# A minibinder and its mutants against molybdopterin-guanine dinucleotide biosynthesis protein B

The starting design was a 76-residue minibinder that laid its strands and a loop between two helices against molybdopterin-guanine dinucleotide biosynthesis protein B from Syntrophomonadaceae.

Target sequence: MVPVIAFVGKHNSGKTTLLTKVIKELNNRGIEVGVIKHAHQNVEIPDANDSEKLFNAGAAVVYTDSPDIQIIYARAKSEPVDEIIKKIAPTVDLIILEGYKTEPYPKIEVLRQEISQEPLPIDNVIARVLDFELKTESQVPEFNFDEVTRISQFITDYIIGYKNNLGRL

Starting design: SSEEIKEFSVQKGDKIFDFRVQGSKLFQFIGGRWVPLLDLSSKGIRIRDLTKEEFEEYLEEFNVPLAPEIIEEVLK

A model of the two together, with the target as the first chain:
Amino acid sequence: MVPVIAFVGKHNSGKTTLLTKVIKELNNRGIEVGVIKHAHQNVEIPDANDSEKLFNAGAAVVYTDSPDIQIIYARAKSEPVDEIIKKIAPTVDLIILEGYKTEPYPKIEVLRQEISQEPLPIDNVIARVLDFELKTESQVPEFNFDEVTRISQFITDYIIGYKNNLGRL
Amino acid sequence: SSEEIKEFSVQKGDKIFDFRVQGSKLFQFIGGRWVPLLDLSSKGIRIRDLTKEEFEEYLEEFNVPLAPEIIEEVLK
Repeated sequence: MVPVIAFVGKHNSGKTTLLTKVIKELNNRGIEVGVIKHAHQNVEIPDANDSEKLFNAGAAVVYTDSPDIQIIYARAKSEPVDEIIKKIAPTVDLIILEGYKTEPYPKIEVLRQEISQEPLPIDNVIARVLDFELKTESQVPEFNFDEVTRISQFITDYIIGYKNNLGRL
Repeated sequence: SSEEIKEFSVQKGDKIFDFRVQGSKLFQFIGGRWVPLLDLSSKGIRIRDLTKEEFEEYLEEFNVPLAPEIIEEVLK
């Protein structure tokens, strides 16, 4: 079992930019991170290299095997995020979802003043990252986008709590 | 109106973990703050009203794994 945290927010709220910085910091702390991104549109793969060309030709699976990195292309139907989590969980310390706001997993909500000042009507928010002050008093920790170290420490503390709450140490 | 707050501690090894139940919410004290682990407010369900089996089902749904001794203290 591993902790799962979803980063949620409206389009162009800076989730991916923030996540890139947070993942780098977590990696520097020795935390292995898996990422599942919810894509609302069909994914298109470029046709620029040999592996992409082989996949675009209709191969059901392409493994690009290199010394330290494997890339796997697979034709598959969308599946429940719980099933993807089960596949990834054995290999990582934390799973980050980018999106999946309607799933029950704990969420870090990302808000930009210029995009929207209102929190999403979603459950299980454990923290917010925002560049303005909410009008309604918040019951959860709030961070600015520049506070990457503090956000990463919050996530680290969450992981420690999750592991400690299990029946095994 | 204010809801009854139940706070309790669980010791595992030489560490102490602090929890809070308030109405539909379960919190843990993490990094100097009360962090919600489970929030059933949208369902209108109070945690203390759940059976053990119902509580365990929600814990699984929300990915909130708790040791049996923590579950017992929540439902006392």

On the binder's fourth strand, Val35 and Pro36 covered a hydrophobic patch formed by target Ile126, Val140 and Phe154. The binder's first helix met target Pro104 and Asn124, and the following loop ran past the target's N-terminus to the end of its last helix. There, target Asn165 was surrounded by binder Phe19, Gln28, Leu66, Ala67 and Ile70.

All structures and binding outcomes here were predicted by computation, not measured in an assay. Each mutant was compared with its parent, the best design up to that point.

## 1. I70S

Ile70, in the binder's second helix, rested against target Asn165. I70S was predicted to be unfavorable for binding, and the starting design remained the parent. The mutant could not be placed reliably on the target, leaving no contacts to inspect. Serine is small and polar, so it may have left a gap where isoleucine had supported the packing.

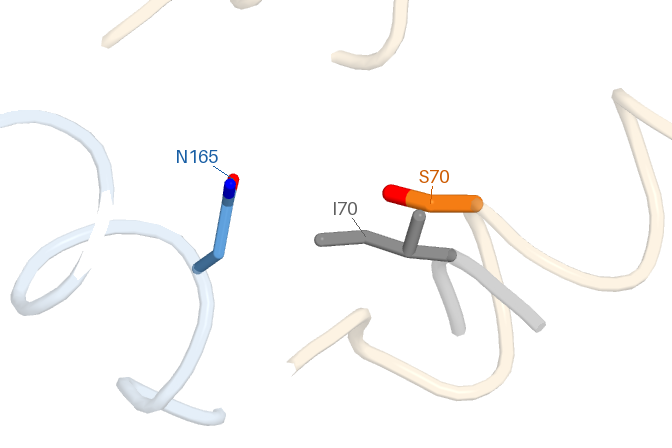
I70S beside target Asn165, with the old side chain in gray, the new one in orange and the target in blue. Dashes in these pictures mark polar contacts in a single prediction; the text goes by what most predictions agree on, which may be fewer bonds.

## 2. F17L+F62Y

Phe17, on the binder's second strand, touched target Asn164, while Phe62, in its first helix, lay against target Pro104 and Asn124. With F17L+F62Y, the modelled interaction was reinforced, and this mutant became the parent.

Both new residues kept the same partners, and binder Lys15 also reached target Asn164. Tyrosine keeps the ring while adding a hydroxyl, which may suit a partly polar surface, and the smaller leucine may have made room for Lys15. Neither mutation could be credited alone.

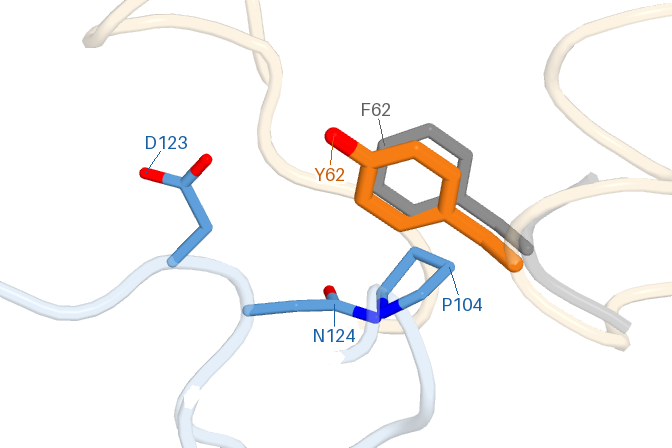
F62Y with target Pro104, Asp123 and Asn124.

## 3. P65W+A67S

In the binder's loop, Pro65 nestled against target Met1, Tyr162 and Leu166, and Ala67 made a backbone-to-backbone hydrogen bond with target Asn165. The binder carrying P65W+A67S fell far short of the parent in predicted binding. Its position on the target was uncertain. Replacing a compact, backbone-restraining proline with bulky tryptophan could have distorted the loop, although the serine may also have contributed.

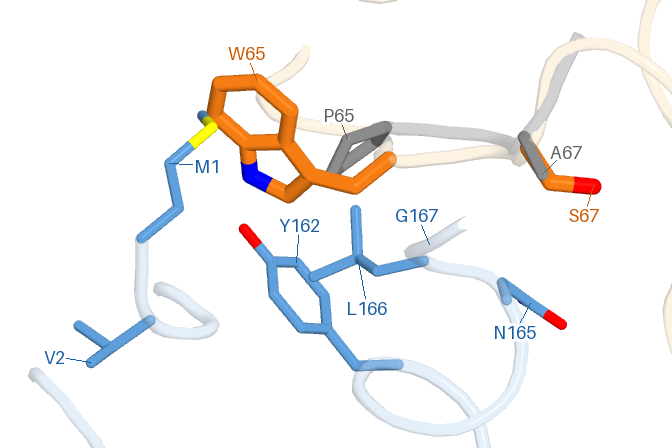
P65W+A67S laid onto the parent's pose, near target Met1, Tyr162, Asn165 and Leu166.

## 4. K12Q

Lys12, on the binder's first strand, hydrogen-bonded to the backbone of target Asn164 and Leu166 and touched target Leu169. For K12Q, predicted affinity was similar to that of the parent, which was retained. Gln12 only grazed target Asn164, Gly167 and Arg168, and a backbone hydrogen bond from binder Asp39 to target Asn124 disappeared. The lysine's bonds apparently brought little net benefit, perhaps because water competed for the same groups.

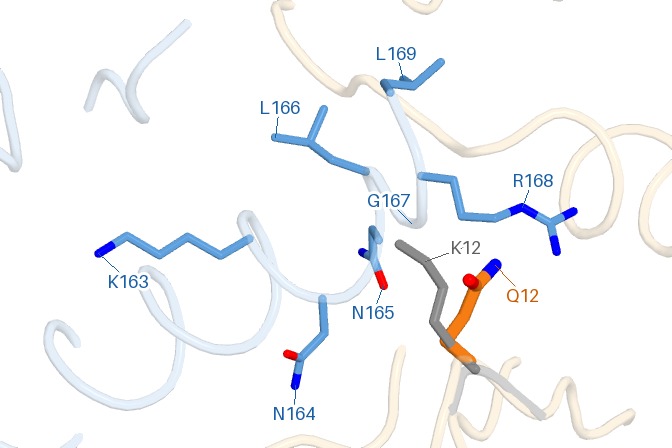
K12Q beside the target segment from Lys163 to Leu169.

## 5. F19S

Phe19, on the binder's second strand, leaned on target Asn165. F19S was computed to be unfavorable for binding. Ser19 had no consistent target partner, and contacts shifted elsewhere: binder Lys43 gained a salt bridge to target Asp123, for example, while binder Leu17 left target Asn164. The ring probably helped shape this face of the binder, and the new contacts did not make up for its removal.

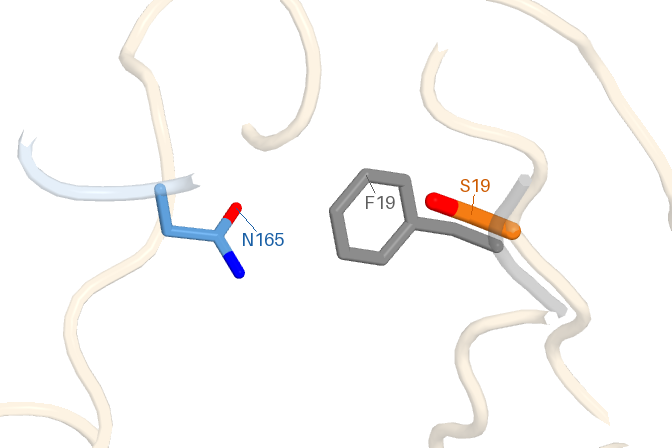
F19S with target Asn165.

## 6. I70Y

Binder Ile70 still sat against target Asn165 in the parent. Due to I70Y, the predicted interaction was severely undermined. No dependable bound arrangement emerged. Since both a smaller and a larger residue had fared poorly, this helix position seemed to need something close to isoleucine's shape and nonpolar character.

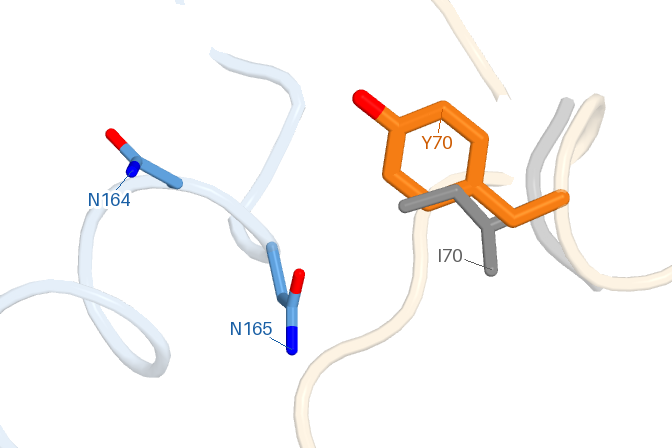
I70Y with target Asn164 and Asn165.

## 7. P65S+I70T

Binder Pro65 contacted target Met1, Tyr162 and Leu166, and binder Ile70 contacted target Asn165. The P65S+I70T mutant greatly underperformed the parent in modelled binding, and its placement was unresolved. Threonine branches like isoleucine but is shorter and polar, while serine frees a backbone that proline restrains. Either change could have loosened this region.

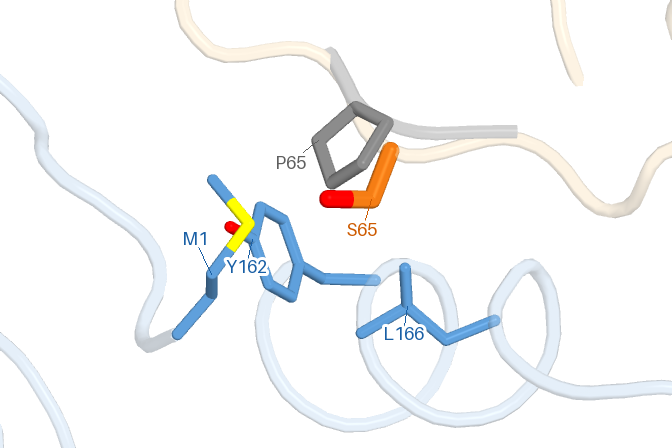
P65S laid onto the parent's pose, with target Met1, Tyr162 and Leu166.

## 8. F27L

Phe27, on the binder's third strand, only brushed target Gln139. The predicted affinity of F27L was about the same as the parent's, and the mutation was not carried forward. Leu27 made no lasting target contact. Elsewhere, binder Lys12 replaced Lys15 in packing against target Asn164, and binder Ile70 reached target Leu169. A position so marginal to the interface could apparently accept a smaller hydrophobic residue.

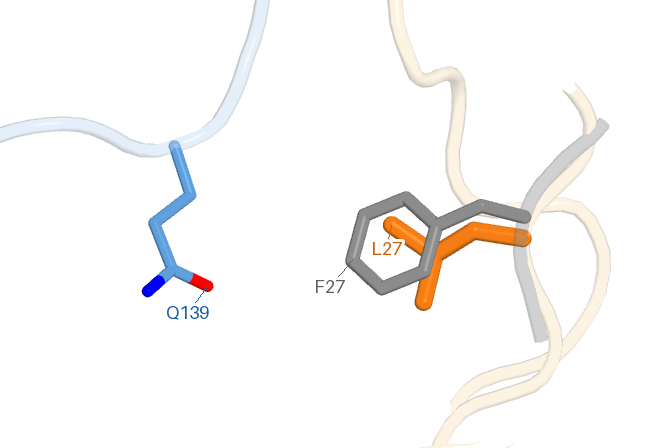
F27L with target Gln139.

## 9. K12L

Binder Lys12 donated hydrogen bonds to the target backbone at Asn164 and Leu166 and lay along target Leu169. K12L was predicted to be favorable for binding and joined F17L+F62Y in the new parent.

Leu12 merely skimmed target Asn164, Asn165 and Gly167, so the contacts did not explain the gain. Glutamine had given up the same hydrogen bonds without benefit, which suggested that leucine's hydrophobicity mattered, possibly by steadying the binder's own strands.

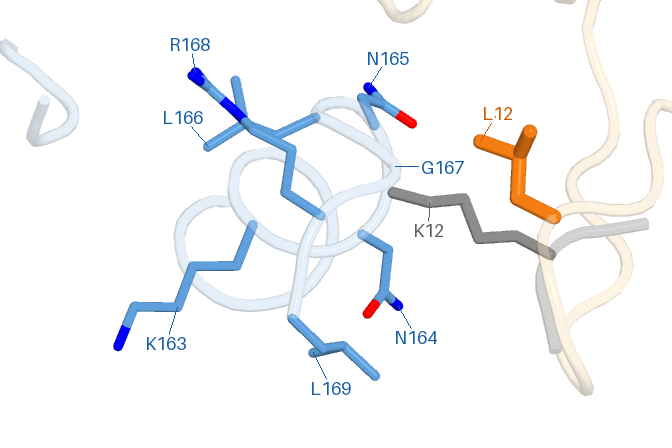
K12L beside the target segment from Lys163 to Leu169.

## 10. K15D

Lys15, on the binder's second strand, lay against target Asn164. With K15D, the computed interaction was weakened. Asp15 scarcely reached that asparagine. Aspartate lacks lysine's long hydrocarbon stem and carries the opposite charge, so lost reach, altered electrostatics or both could have been responsible.

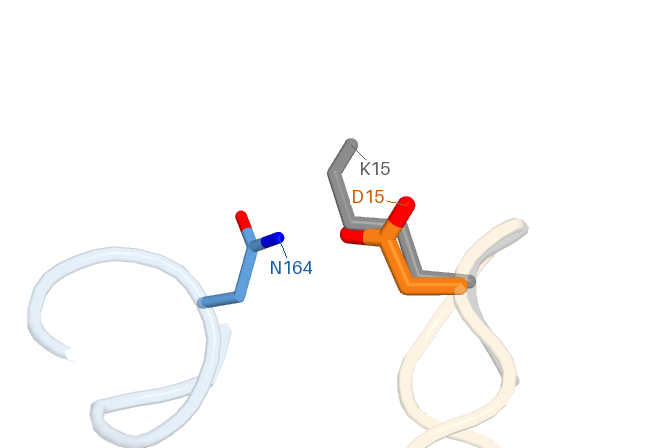
K15D with target Asn164.

## 11. F19V+L37F

Binder Phe19 touched target Asn165, while Leu37, on the binder's fourth strand, made only glancing contact with target Asn124, Tyr158 and Asn165. The binder carrying F19V+L37F trailed far behind the parent in predicted binding.

Phe37 pressed against target Tyr158 and Gly161, but Val19 had no stable partner on the target. Among other shifts, binder Leu17, Lys25 and Leu66 lost their contacts with target Asn164, Gln139 and Asn165, respectively. Losing the ring at position 19 may have hurt as it did in F19S, though crowding by Phe37 was also possible.

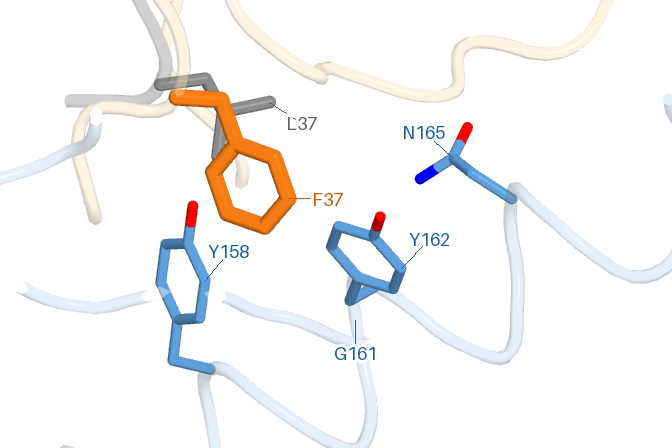
L37F with target Tyr158, Gly161, Tyr162 and Asn165.

## 12. D39S+Y62K

Asp39, on the binder's fourth strand, lightly touched target Asn124, and binder Tyr62 covered target Pro104 and Asn124. For D39S+Y62K, predicted affinity was far lower than the parent's, and the modelled complex was too uncertain to interpret. A flexible, charged lysine would be a poor substitute for a flat ring against proline, but its effect could not be separated from that of D39S.

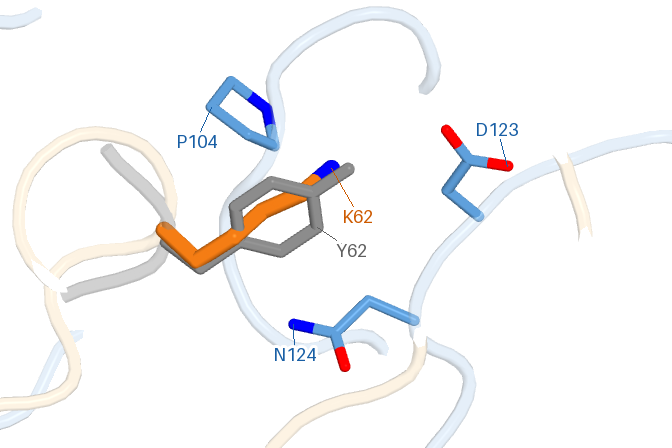
Y62K laid onto the parent's pose, with target Pro104, Asp123 and Asn124.

## 13. I30F+A67S

Ile30, on the binder's third strand, met target Asp157, and binder Ala67 bonded through its backbone to target Asn165. Together, I30F+A67S were predicted to be unfavorable for binding.

Ser67 preserved the backbone bond. Phe30 spread across target Phe154, Asp157 and Tyr158, while binder Arg33 lost touch with target Phe143. The larger ring may have disturbed its neighbors, or serine may have suited the loop less well. Either way, broader contact at one position did not ensure a better design.

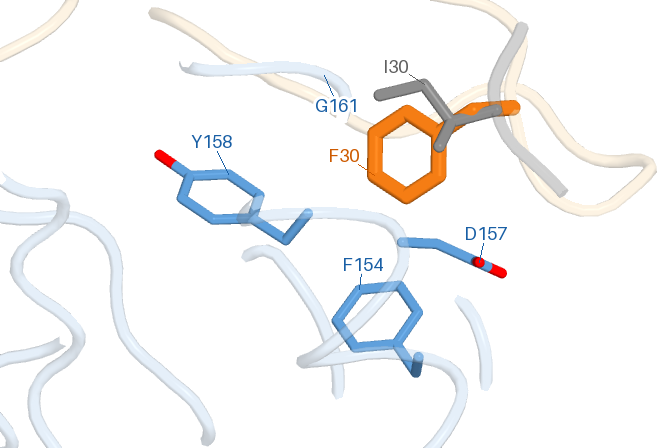
I30F with target Phe154, Asp157, Tyr158 and Gly161.

## 14. P65A

In this parent, binder Pro65 rested on target Tyr162 and Leu166. Due to P65A, the modelled interaction was undermined. Ala65 kept both partners, but binder Asn63 stopped packing against target Tyr162 and engaged target Val4. This single mutation showed that the proline itself mattered to the prediction, probably because its ring held the loop in shape.

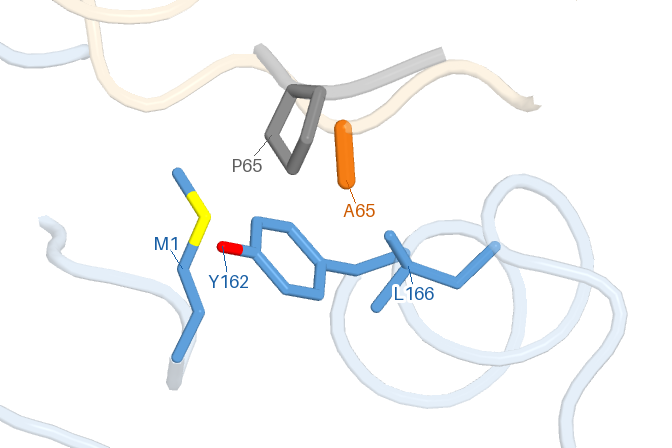
P65A with target Met1, Tyr162 and Leu166.

## 15. L12K+Q22M

Binder Leu12 skimmed target Asn164, Asn165 and Gly167, and Gln22, on the binder's second strand, just reached target Gln139. The L12K+Q22M mutant underperformed the parent in computed binding. Lys12 recovered a hydrogen bond to the backbone of target Leu166, while Met22 remained at the fringe of Gln139. The result agreed with the earlier preference for leucine at position 12, although methionine may have added its own cost.

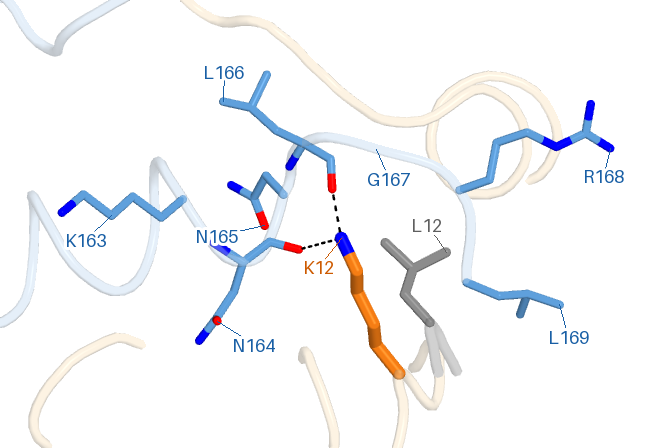
L12K beside the target segment from Lys163 to Leu169.

## 16. R33Y

Arg33, on the binder's fourth strand, lay over target Pro141 and Phe143, with its positive charge close to that of target Arg150. For R33Y, predicted affinity was higher, and this mutant became the parent.

Tyr33 kept both packing partners, added target Phe154 and hydrogen-bonded to Arg150. Binder Val35 gained contact with target Ile126 and Tyr158, while binder Phe19 eased away from target Asn165. Tyrosine probably helped by fitting its ring to the hydrophobic patch and replacing charge repulsion with a hydrogen bond.

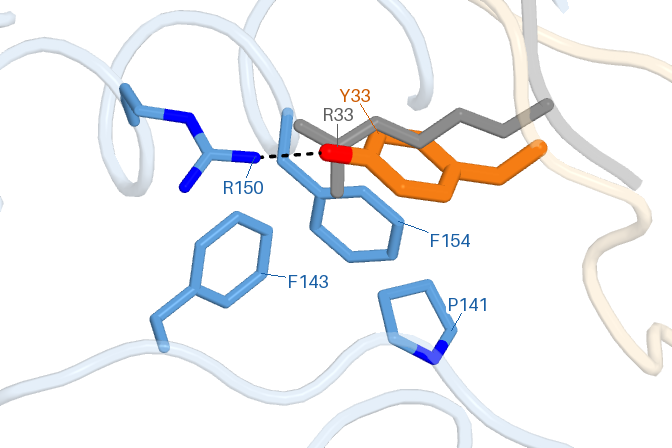
R33Y with target Pro141, Phe143, Arg150 and Phe154.

## 17. Y62M+L66K

Binder Tyr62 sat against target Pro104 and Asn124, and Leu66, in the binder's loop, flanked target Asn165. Y62M+L66K was predicted to be strongly unfavorable for binding. The mutant had no trustworthy placement on the target. As with D39S+Y62K, the ring at position 62 was gone, but putting a charge in place of Leu66 could equally have disrupted the packing.

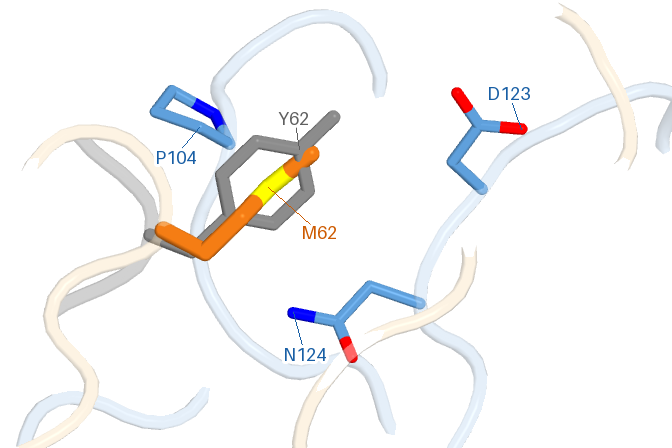
Y62M with target Pro104, Asp123 and Asn124.

## 18. F19N

Binder Phe19 now made only faint contact with target Asn165. With F19N, the predicted interaction was weakened. Asn19 found no regular target partner, and binder Leu66 and Ile70 both lost contact with Asn165. Phenylalanine therefore seemed to act largely indirectly, bracing other binder residues against the target.

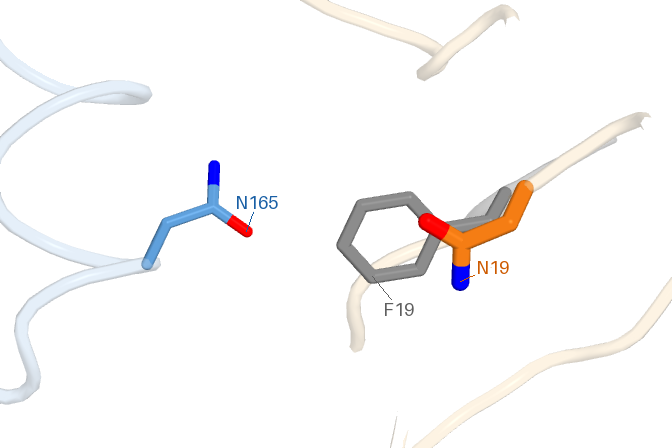
F19N with target Asn165.

## The final design

The best design overall was mutant 16, which carried K12L+F17L+R33Y+F62Y. It ranked far above the start in predicted binding, and its interface was modelled with confidence.

Final sequence: SSEEIKEFSVQLGDKILDFRVQGSKLFQFIGGYWVPLLDLSSKGIRIRDLTKEEFEEYLEEYNVPLAPEIIEEVLK

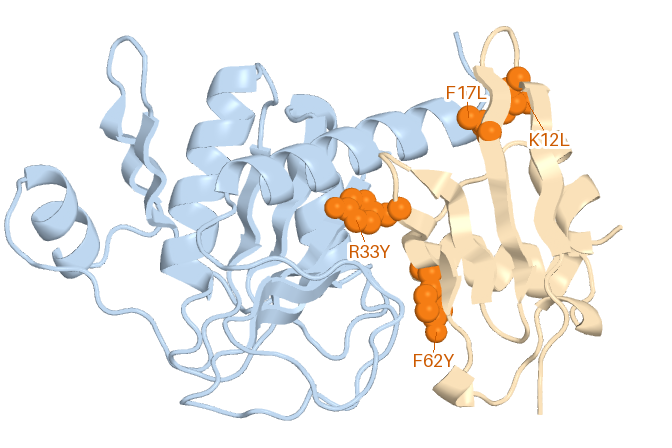
The whole final complex, with the target in pale blue, the binder in pale orange and the side chains that differ from the start as orange spheres.

## What this target wants from a binder

The predictions favored close, nonpolar packing around the end of the target's last helix. Binder Leu66 and Ile70 flanked target Asn165, apparently braced by binder Phe19, while binder Gln28 and the Ala67 backbone supplied hydrogen bonds. Proline was preferred at binder position 65, against target Tyr162 and Leu166. At the edge of this site, leucine did better than lysine or glutamine at binder position 12, and lysine better than aspartate at 15.

On the target's hydrophobic patch, binder Val35 and Pro36 provided packing, and the predictions favored tyrosine at position 33, offering a ring to target Pro141, Phe143 and Phe154 and a hydrogen bond to target Arg150. An aromatic residue at binder position 62 also appeared to suit target Pro104, although that position was never changed alone.

The changes to avoid, by these predictions, were small or polar residues at binder position 19, smaller polar or bulky aromatic residues at 70, loss of the proline at 65 and a positive charge facing target Arg150. Extra contacts alone were a poor guide, since several mutants gained them and still ranked lower.